# Reading the interface between a minibinder and ThiS

The target is ThiS from Burkholderiales, a small sulfur carrier protein of thiamine biosynthesis. The site considered here spans nonpolar side chains on its strands, together with neighboring loops and short helical segments that carry charged and polar groups.

Target sequence: MSSMTPDCITIRTDQGSLQLPAGSTLSQALDQLLPSLKKQAEQVATAVNGEFVPRGARAGHVLQDGDAVLCFSPITGG

The binder is a helical miniprotein of 72 residues.

Starting sequence: SMNLSEAFNAGVRLVEKFKKGPPSEEMKARTAEVRNILLRQYREEKARGEPVRPLKEILDIMVDFLEEIIAQ

A model of the two together, with the target as the first chain:
Amino acid sequence: MSSMTPDCITIRTDQGSLQLPAGSTLSQALDQLLPSLKKQAEQVATAVNGEFVPRGARAGHVLQDGDAVLCFSPITGG
Amino acid sequence: SMNLSEAFNAGVRLVEKFKKGPPSEEMKARTAEVRNILLRQYREEKARGEPVRPLKEILDIMVDFLEEIIAQ
């Protein structure tokens, strides 16, 4: 056993790389991203590897190492 | 013709491309096409009585973003 850190994944986002425990879902990744964006989960749309993931599917979407997660909202909302 | 899921995915790719630079006129035309498909497909699902599990808020988020691309 090389490392005693938990098995982790690294995802790619517009905010940079984010390290998460293996088995993390898109909802859990968003919990990490949303404070920096100053948005709530219902104010953003999300995609993983170019595929749209609707809000109701986020909790069931298990992420993999190297996944590209896009999180976006309307530009003129403010 | 694209179904609703495919249209959302096409929208995602346009959002990704927009983040890399200003849109060309060709890109704006494609964006308008995808926006129109999204709105049409959503209306058809709603008329069929499909669960509105979709996505209305997220559809609005996507359509609003695509409108911004078109408006550049």

All structures and outcomes described here come from a structure prediction model, and real binding may differ. Each candidate makes one substitution in the binder and is compared with the running best, initially the starting design.

## Around the target's Phe72

Q: Val15, on binder helix 1, rests against the target's Leu70 and Phe72. Would Val15Phe compromise the binder's hold?

A: Yes, severely, according to the prediction. The model cannot place this candidate reliably, so there are no new contacts to read. A phenyl ring is probably too bulky for the space valine fills. Val15 stays.

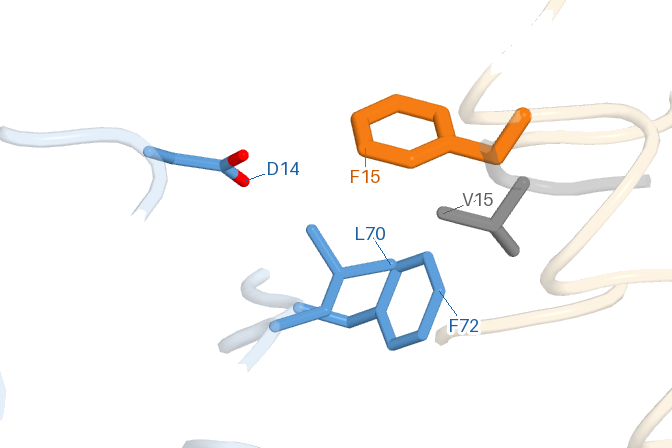
Val15Phe, with the old side chain in gray, the new one in orange, and target residues Asp14, Leu70 and Phe72 in blue. Dashes in these pictures mark polar contacts in a single prediction; the discussion ignores those that don't recur across predictions.

Q: Phe65, on binder helix 3, touches the target's Phe72 and Ser73. If we make Phe65Thr, do we lose affinity?

A: No, predicted affinity rises, and this becomes the running best. Thr65 still meets Phe72, while binder Glu68 now contacts the target's Pro74 and hydrogen bonds to the backbone of Ile75. Binder Ile61 loses touch with Pro74. The smaller side chain may let this end of the helix settle closer.

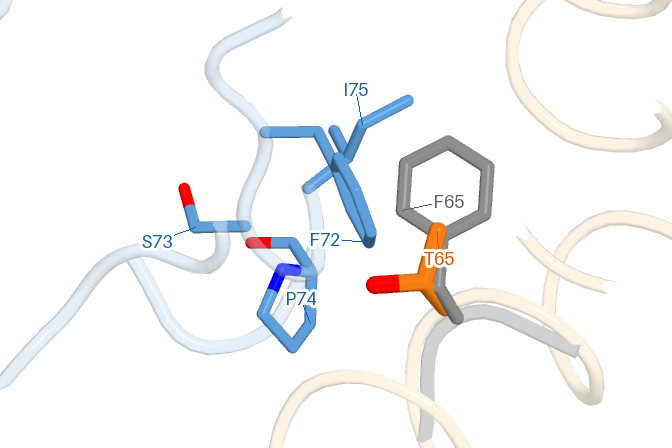
Phe65Thr beside target residues Phe72, Ser73, Pro74 and Ile75.

## Binder helices 2 and 3

Q: Asn36, on binder helix 2, has no lasting contact with the target. Would the Asn36Ser variant bind less well than the running best?

A: Yes, it is predicted to bind far less well, and no trustworthy complex emerges. The contacts do not explain this, though an effect on the binder's own fold is possible.

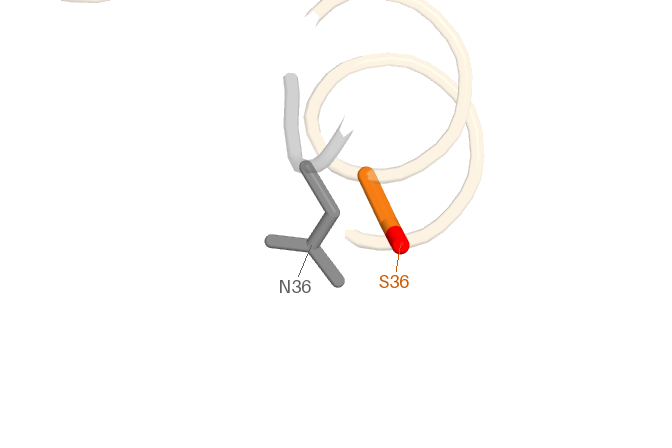
Asn36Ser, with no target residue near enough to draw.

Q: Glu68, on binder helix 3, lies against the target's Pro74 and Ile75, hydrogen bonding to the backbones of Ile75 and Thr76 and to the Thr76 side chain. Would Glu68Gln help or hurt the interaction?

A: It is expected to hurt. Gln68 keeps the contacts with Pro74 and Ile75 but loses the bonds to Thr76. An amide replaces one accepting oxygen with a donor, which probably suits this cluster of target donors less well.

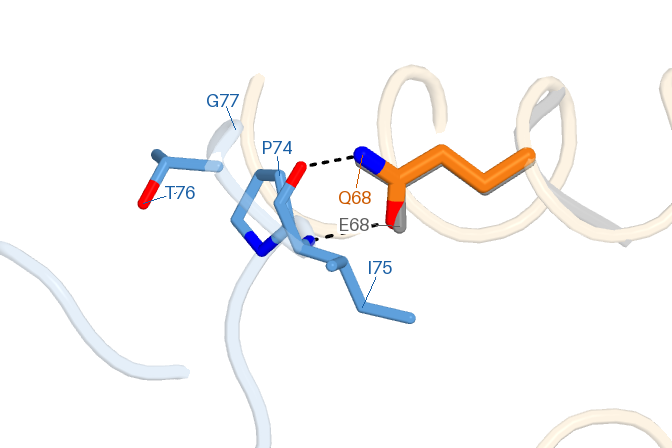
Glu68Gln beside target residues Pro74, Ile75 and Thr76.

Q: Met62, on binder helix 3, leans on the target's Phe72. Is Met62Leu likely to loosen the binder's hold?

A: Yes, the modelled hold is much weaker, and the binder's position becomes uncertain. Both residues are nonpolar, so shape is the likely issue: branched leucine may not follow the path that flexible methionine takes to the ring.

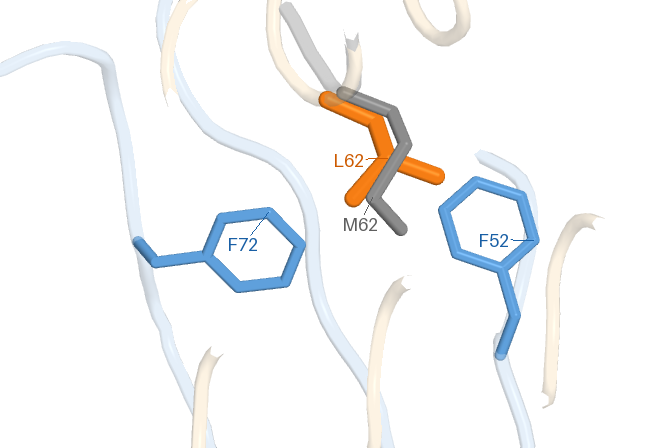
Met62Leu, laid onto the earlier design's pose, with target residues Phe52 and Phe72.

Q: Glu57, on binder helix 3, forms a salt bridge with the target's Arg55. If we make Glu57Tyr, do we lose affinity?

A: Yes, computed affinity falls. Tyr57 lies against Arg55 without the salt bridge, and binder Ile61 trades the target's Ala45 for Pro74. Contact with a neutral ring apparently does not repay the lost charge pairing.

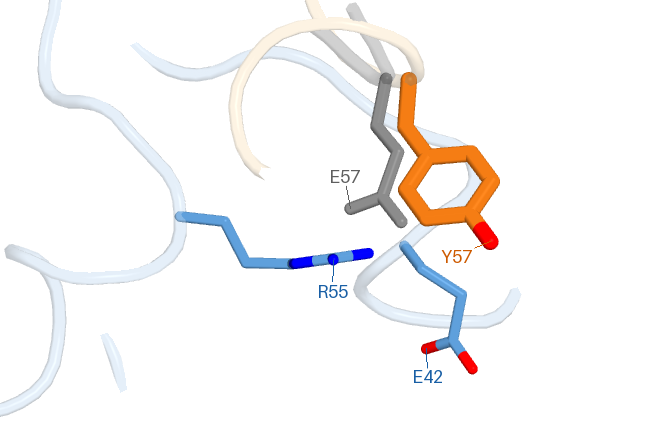
Glu57Tyr beside target residues Glu42 and Arg55.

Q: Binder Thr65 touches the target's Phe72. Would the Thr65Ile variant bind less well than the running best?

A: Yes, far less well in the prediction, which offers no dependable bound arrangement. Both isoleucine and phenylalanine trail threonine here, suggesting that the position prefers a smaller or more polar side chain.

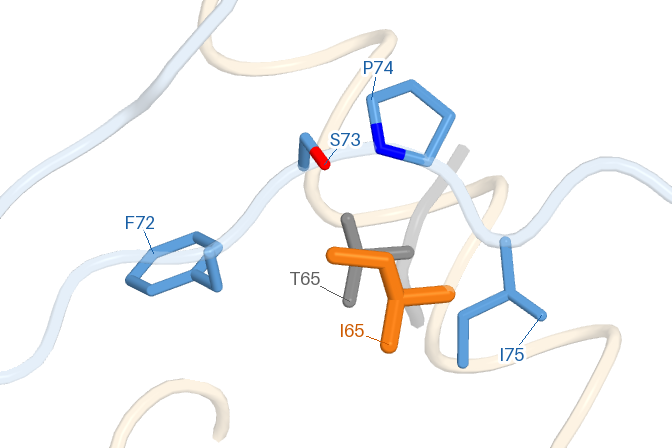
Thr65Ile beside target residues Phe72, Ser73, Pro74 and Ile75.

Q: Ile58, early in binder helix 3, sits against the target's Phe52. Would Ile58Leu help or hurt?

A: It hurts the modelled interaction. Leu58 keeps Phe52 and also reaches the target's Ala45, Pro54 and Arg55, so the contacts alone do not explain the decline. Touching more of a surface need not mean fitting it better.

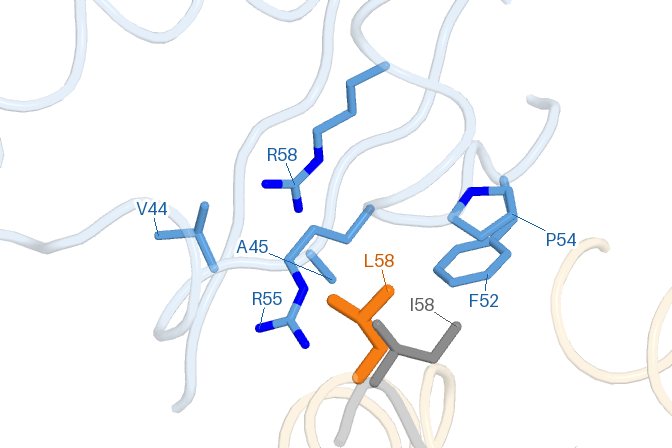
Ile58Leu among target residues Ala45, Phe52, Pro54 and Arg55.

Q: Binder Glu68 hydrogen bonds to the target's Ile75 and Thr76 and touches Pro74. Would Glu68Tyr compromise the hold?

A: Yes, the predicted loss is large. Tyr68 touches only Ile75 and makes none of those hydrogen bonds. Binder Ile61 gains contact with the target's Phe72, Ser73 and Pro74, but this seems a poor exchange for the polar attachment.

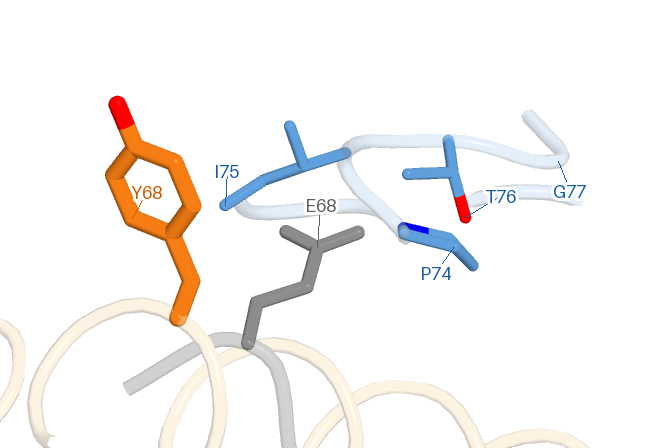
Glu68Tyr beside target residues Pro74, Ile75 and Thr76.

## The polar edges

Q: Lys19, on binder helix 1, lies along the target's Asp14 and Leu70 and forms a salt bridge with Asp14. Does Lys19Met cost us affinity?

A: Yes, expected affinity drops sharply, and the model finds no convincing placement. Methionine offers a similarly long, flexible chain without the positive charge, which points to the salt bridge as the important loss.

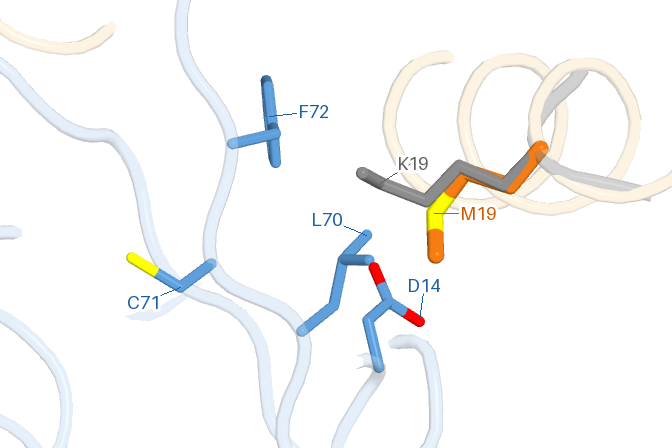
Lys19Met, laid onto the earlier design's pose, with target residues Asp14, Leu70 and Phe72.

Q: Binder Glu68 faces the target's stretch from Pro74 to Thr76. Would the Glu68Trp variant bind less well than the running best?

A: Yes, predicted binding is much poorer, with no reliable complex to inspect. Glutamine, tyrosine and tryptophan all lack the carboxylate that seems to suit this stretch, and the rings may add crowding.

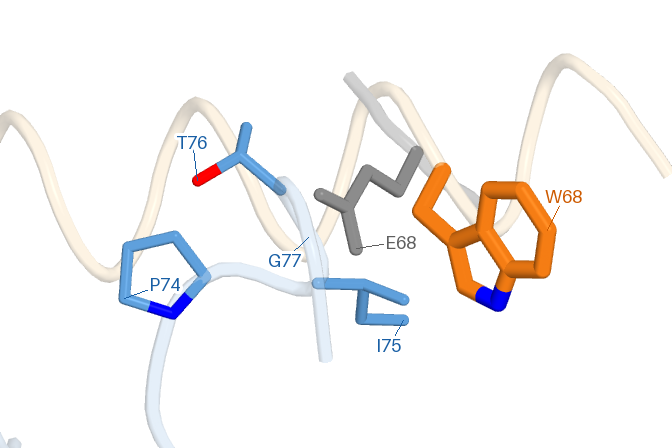
Glu68Trp beside target residues Pro74, Ile75 and Thr76.

Q: Lys17, on binder helix 1, makes no persistent contact with the target. Would Lys17Asp help or hurt?

A: It is predicted to hurt. Asp17 also stays clear of the target, yet distant binder Glu68 loses its packing and backbone hydrogen bond with the target's Ile75. The effect looks indirect: reversing the charge, or introducing a poor helix former, may shift the binder's helices.

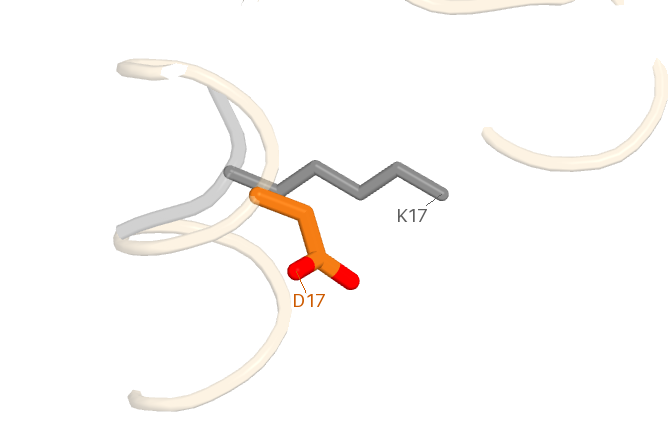
Lys17Asp, with no target residue close enough to show.

## The face formed by helices 1 and 3

Q: Ile61, on binder helix 3, nestles against the target's Gln43, Val44 and Ala45. Would Ile61Leu weaken the binder's hold?

A: Yes, greatly, in a prediction that leaves the binder's placement unresolved. These side chains are isomers, so the fit probably depends on where the chain branches.

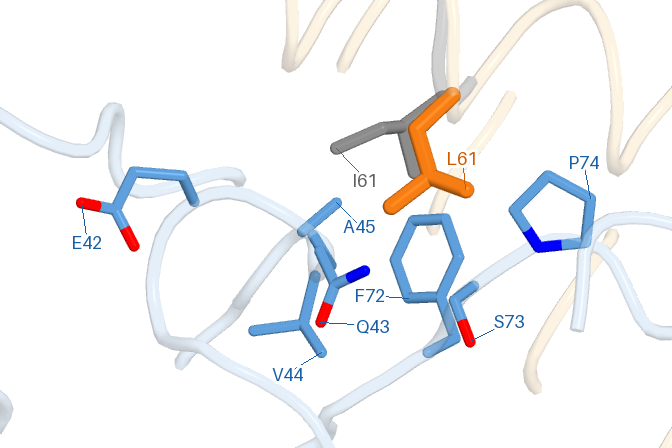
Ile61Leu, laid onto the earlier design's pose, with target residues Gln43, Val44, Ala45 and Pro74.

Q: Arg13, on binder helix 1, has no consistent partner on the target. If we make Arg13Asn, do we lose affinity?

A: Yes, computed affinity falls steeply, and no credible bound structure results. Direct contacts offer no explanation, although asparagine favors helices less than arginine does and might unsettle helix 1.

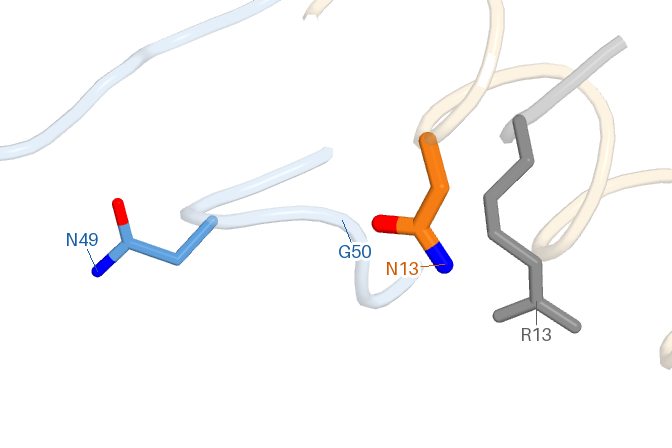
Arg13Asn near target residues Asn49 and Gly50.

Q: Binder Val15 meets the target's Leu70 and Phe72. Would the Val15Ala variant bind less well than the running best?

A: Yes, it is expected to bind far less well, and the model is unsure where it sits. Alanine probably leaves a gap where phenylalanine would crowd, suggesting a narrow range of acceptable sizes.

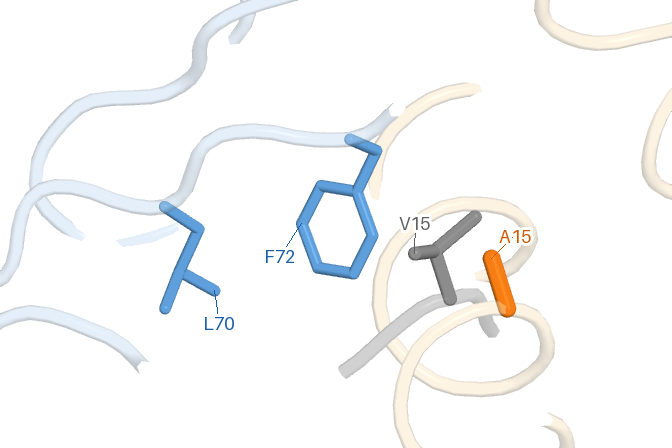
Val15Ala beside target residues Leu70 and Phe72.

Q: Phe8, on binder helix 1, presses against the target's Phe52. Would Phe8Trp help or hurt the interaction?

A: It hurts badly in the prediction, leaving no well-defined complex. Tryptophan remains aromatic, but its larger ring system may not fit beside Phe52.

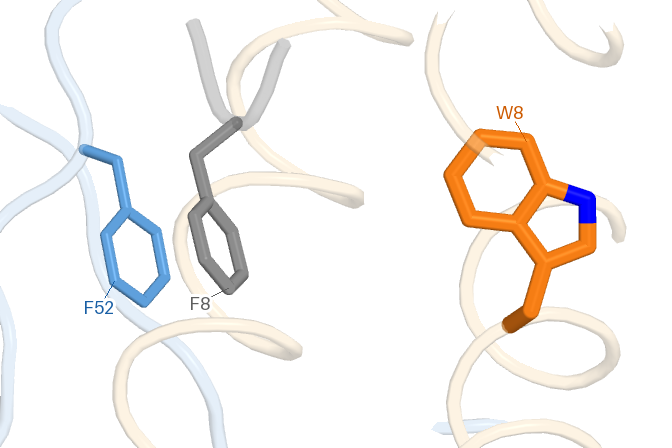
Phe8Trp, laid onto the earlier design's pose, with target residue Phe52.

Q: Binder Ile58 makes a nonpolar contact with the target's Phe52. Would Ile58Asp compromise the hold?

A: Unlikely; the hold is predicted to tighten greatly, and this becomes the running best. Asp58 still touches Phe52 and now lies against the target's Arg55, forming a salt bridge with its side chain and a hydrogen bond to its backbone. Binder Glu57 gives up its own bridge to Arg55. Aspartate probably gains by satisfying both the charge and the backbone, which neither isoleucine nor leucine can do.

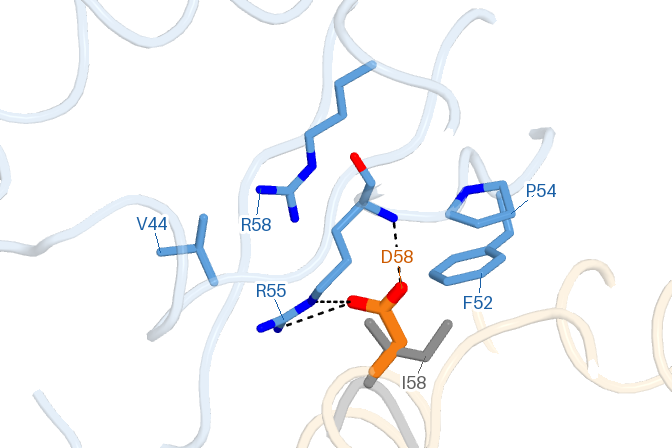
Ile58Asp among target residues Phe52, Pro54, Arg55 and Arg58.

## The whole interface

The best design overall carries Phe65Thr and Ile58Asp. It is predicted to bind far better than the start, and its interface is modelled with confidence.

Final sequence: SMNLSEAFNAGVRLVEKFKKGPPSEEMKARTAEVRNILLRQYREEKARGEPVRPLKEDLDIMVDTLEEIIAQ

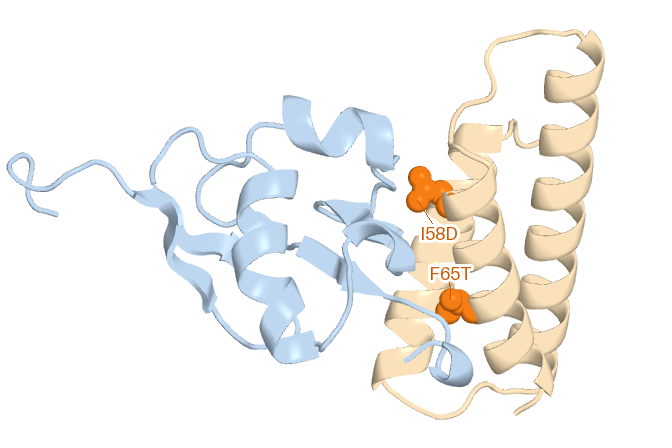
The final complex, with the target in pale blue, the binder in pale orange, and the side chains from Ile58Asp and Phe65Thr as orange spheres.

What does this target want from a binder? The predictions favor a closely fitted nonpolar center. Binder Phe8 and Val12 cover the target's Phe52, binder Val15 and Met62 meet its Phe72, and binder Ile61 lies along Gln43 to Ala45. Small, polar threonine is the best residue tried at binder position 65. Binder Asn9 bonds to the Phe52 backbone and binder Asp64 touches Pro74, although these two, like Val12, are untested.

Around that center, the predictions favor well-placed charges on the binder: lysine at 19 for the target's Asp14, aspartate at 58 for its Arg55, and glutamate at 68 for the backbone around its Ile75.

They argue against removing those charges, adding bulk at binder positions 8, 15, 65 or 68, shrinking Val15, or treating leucine as interchangeable with Ile61 or Met62. They also favor keeping the binder's Arg13, Lys17 and Asn36, where the substitutions tried weaken predicted binding even though none of these residues steadily touches the target.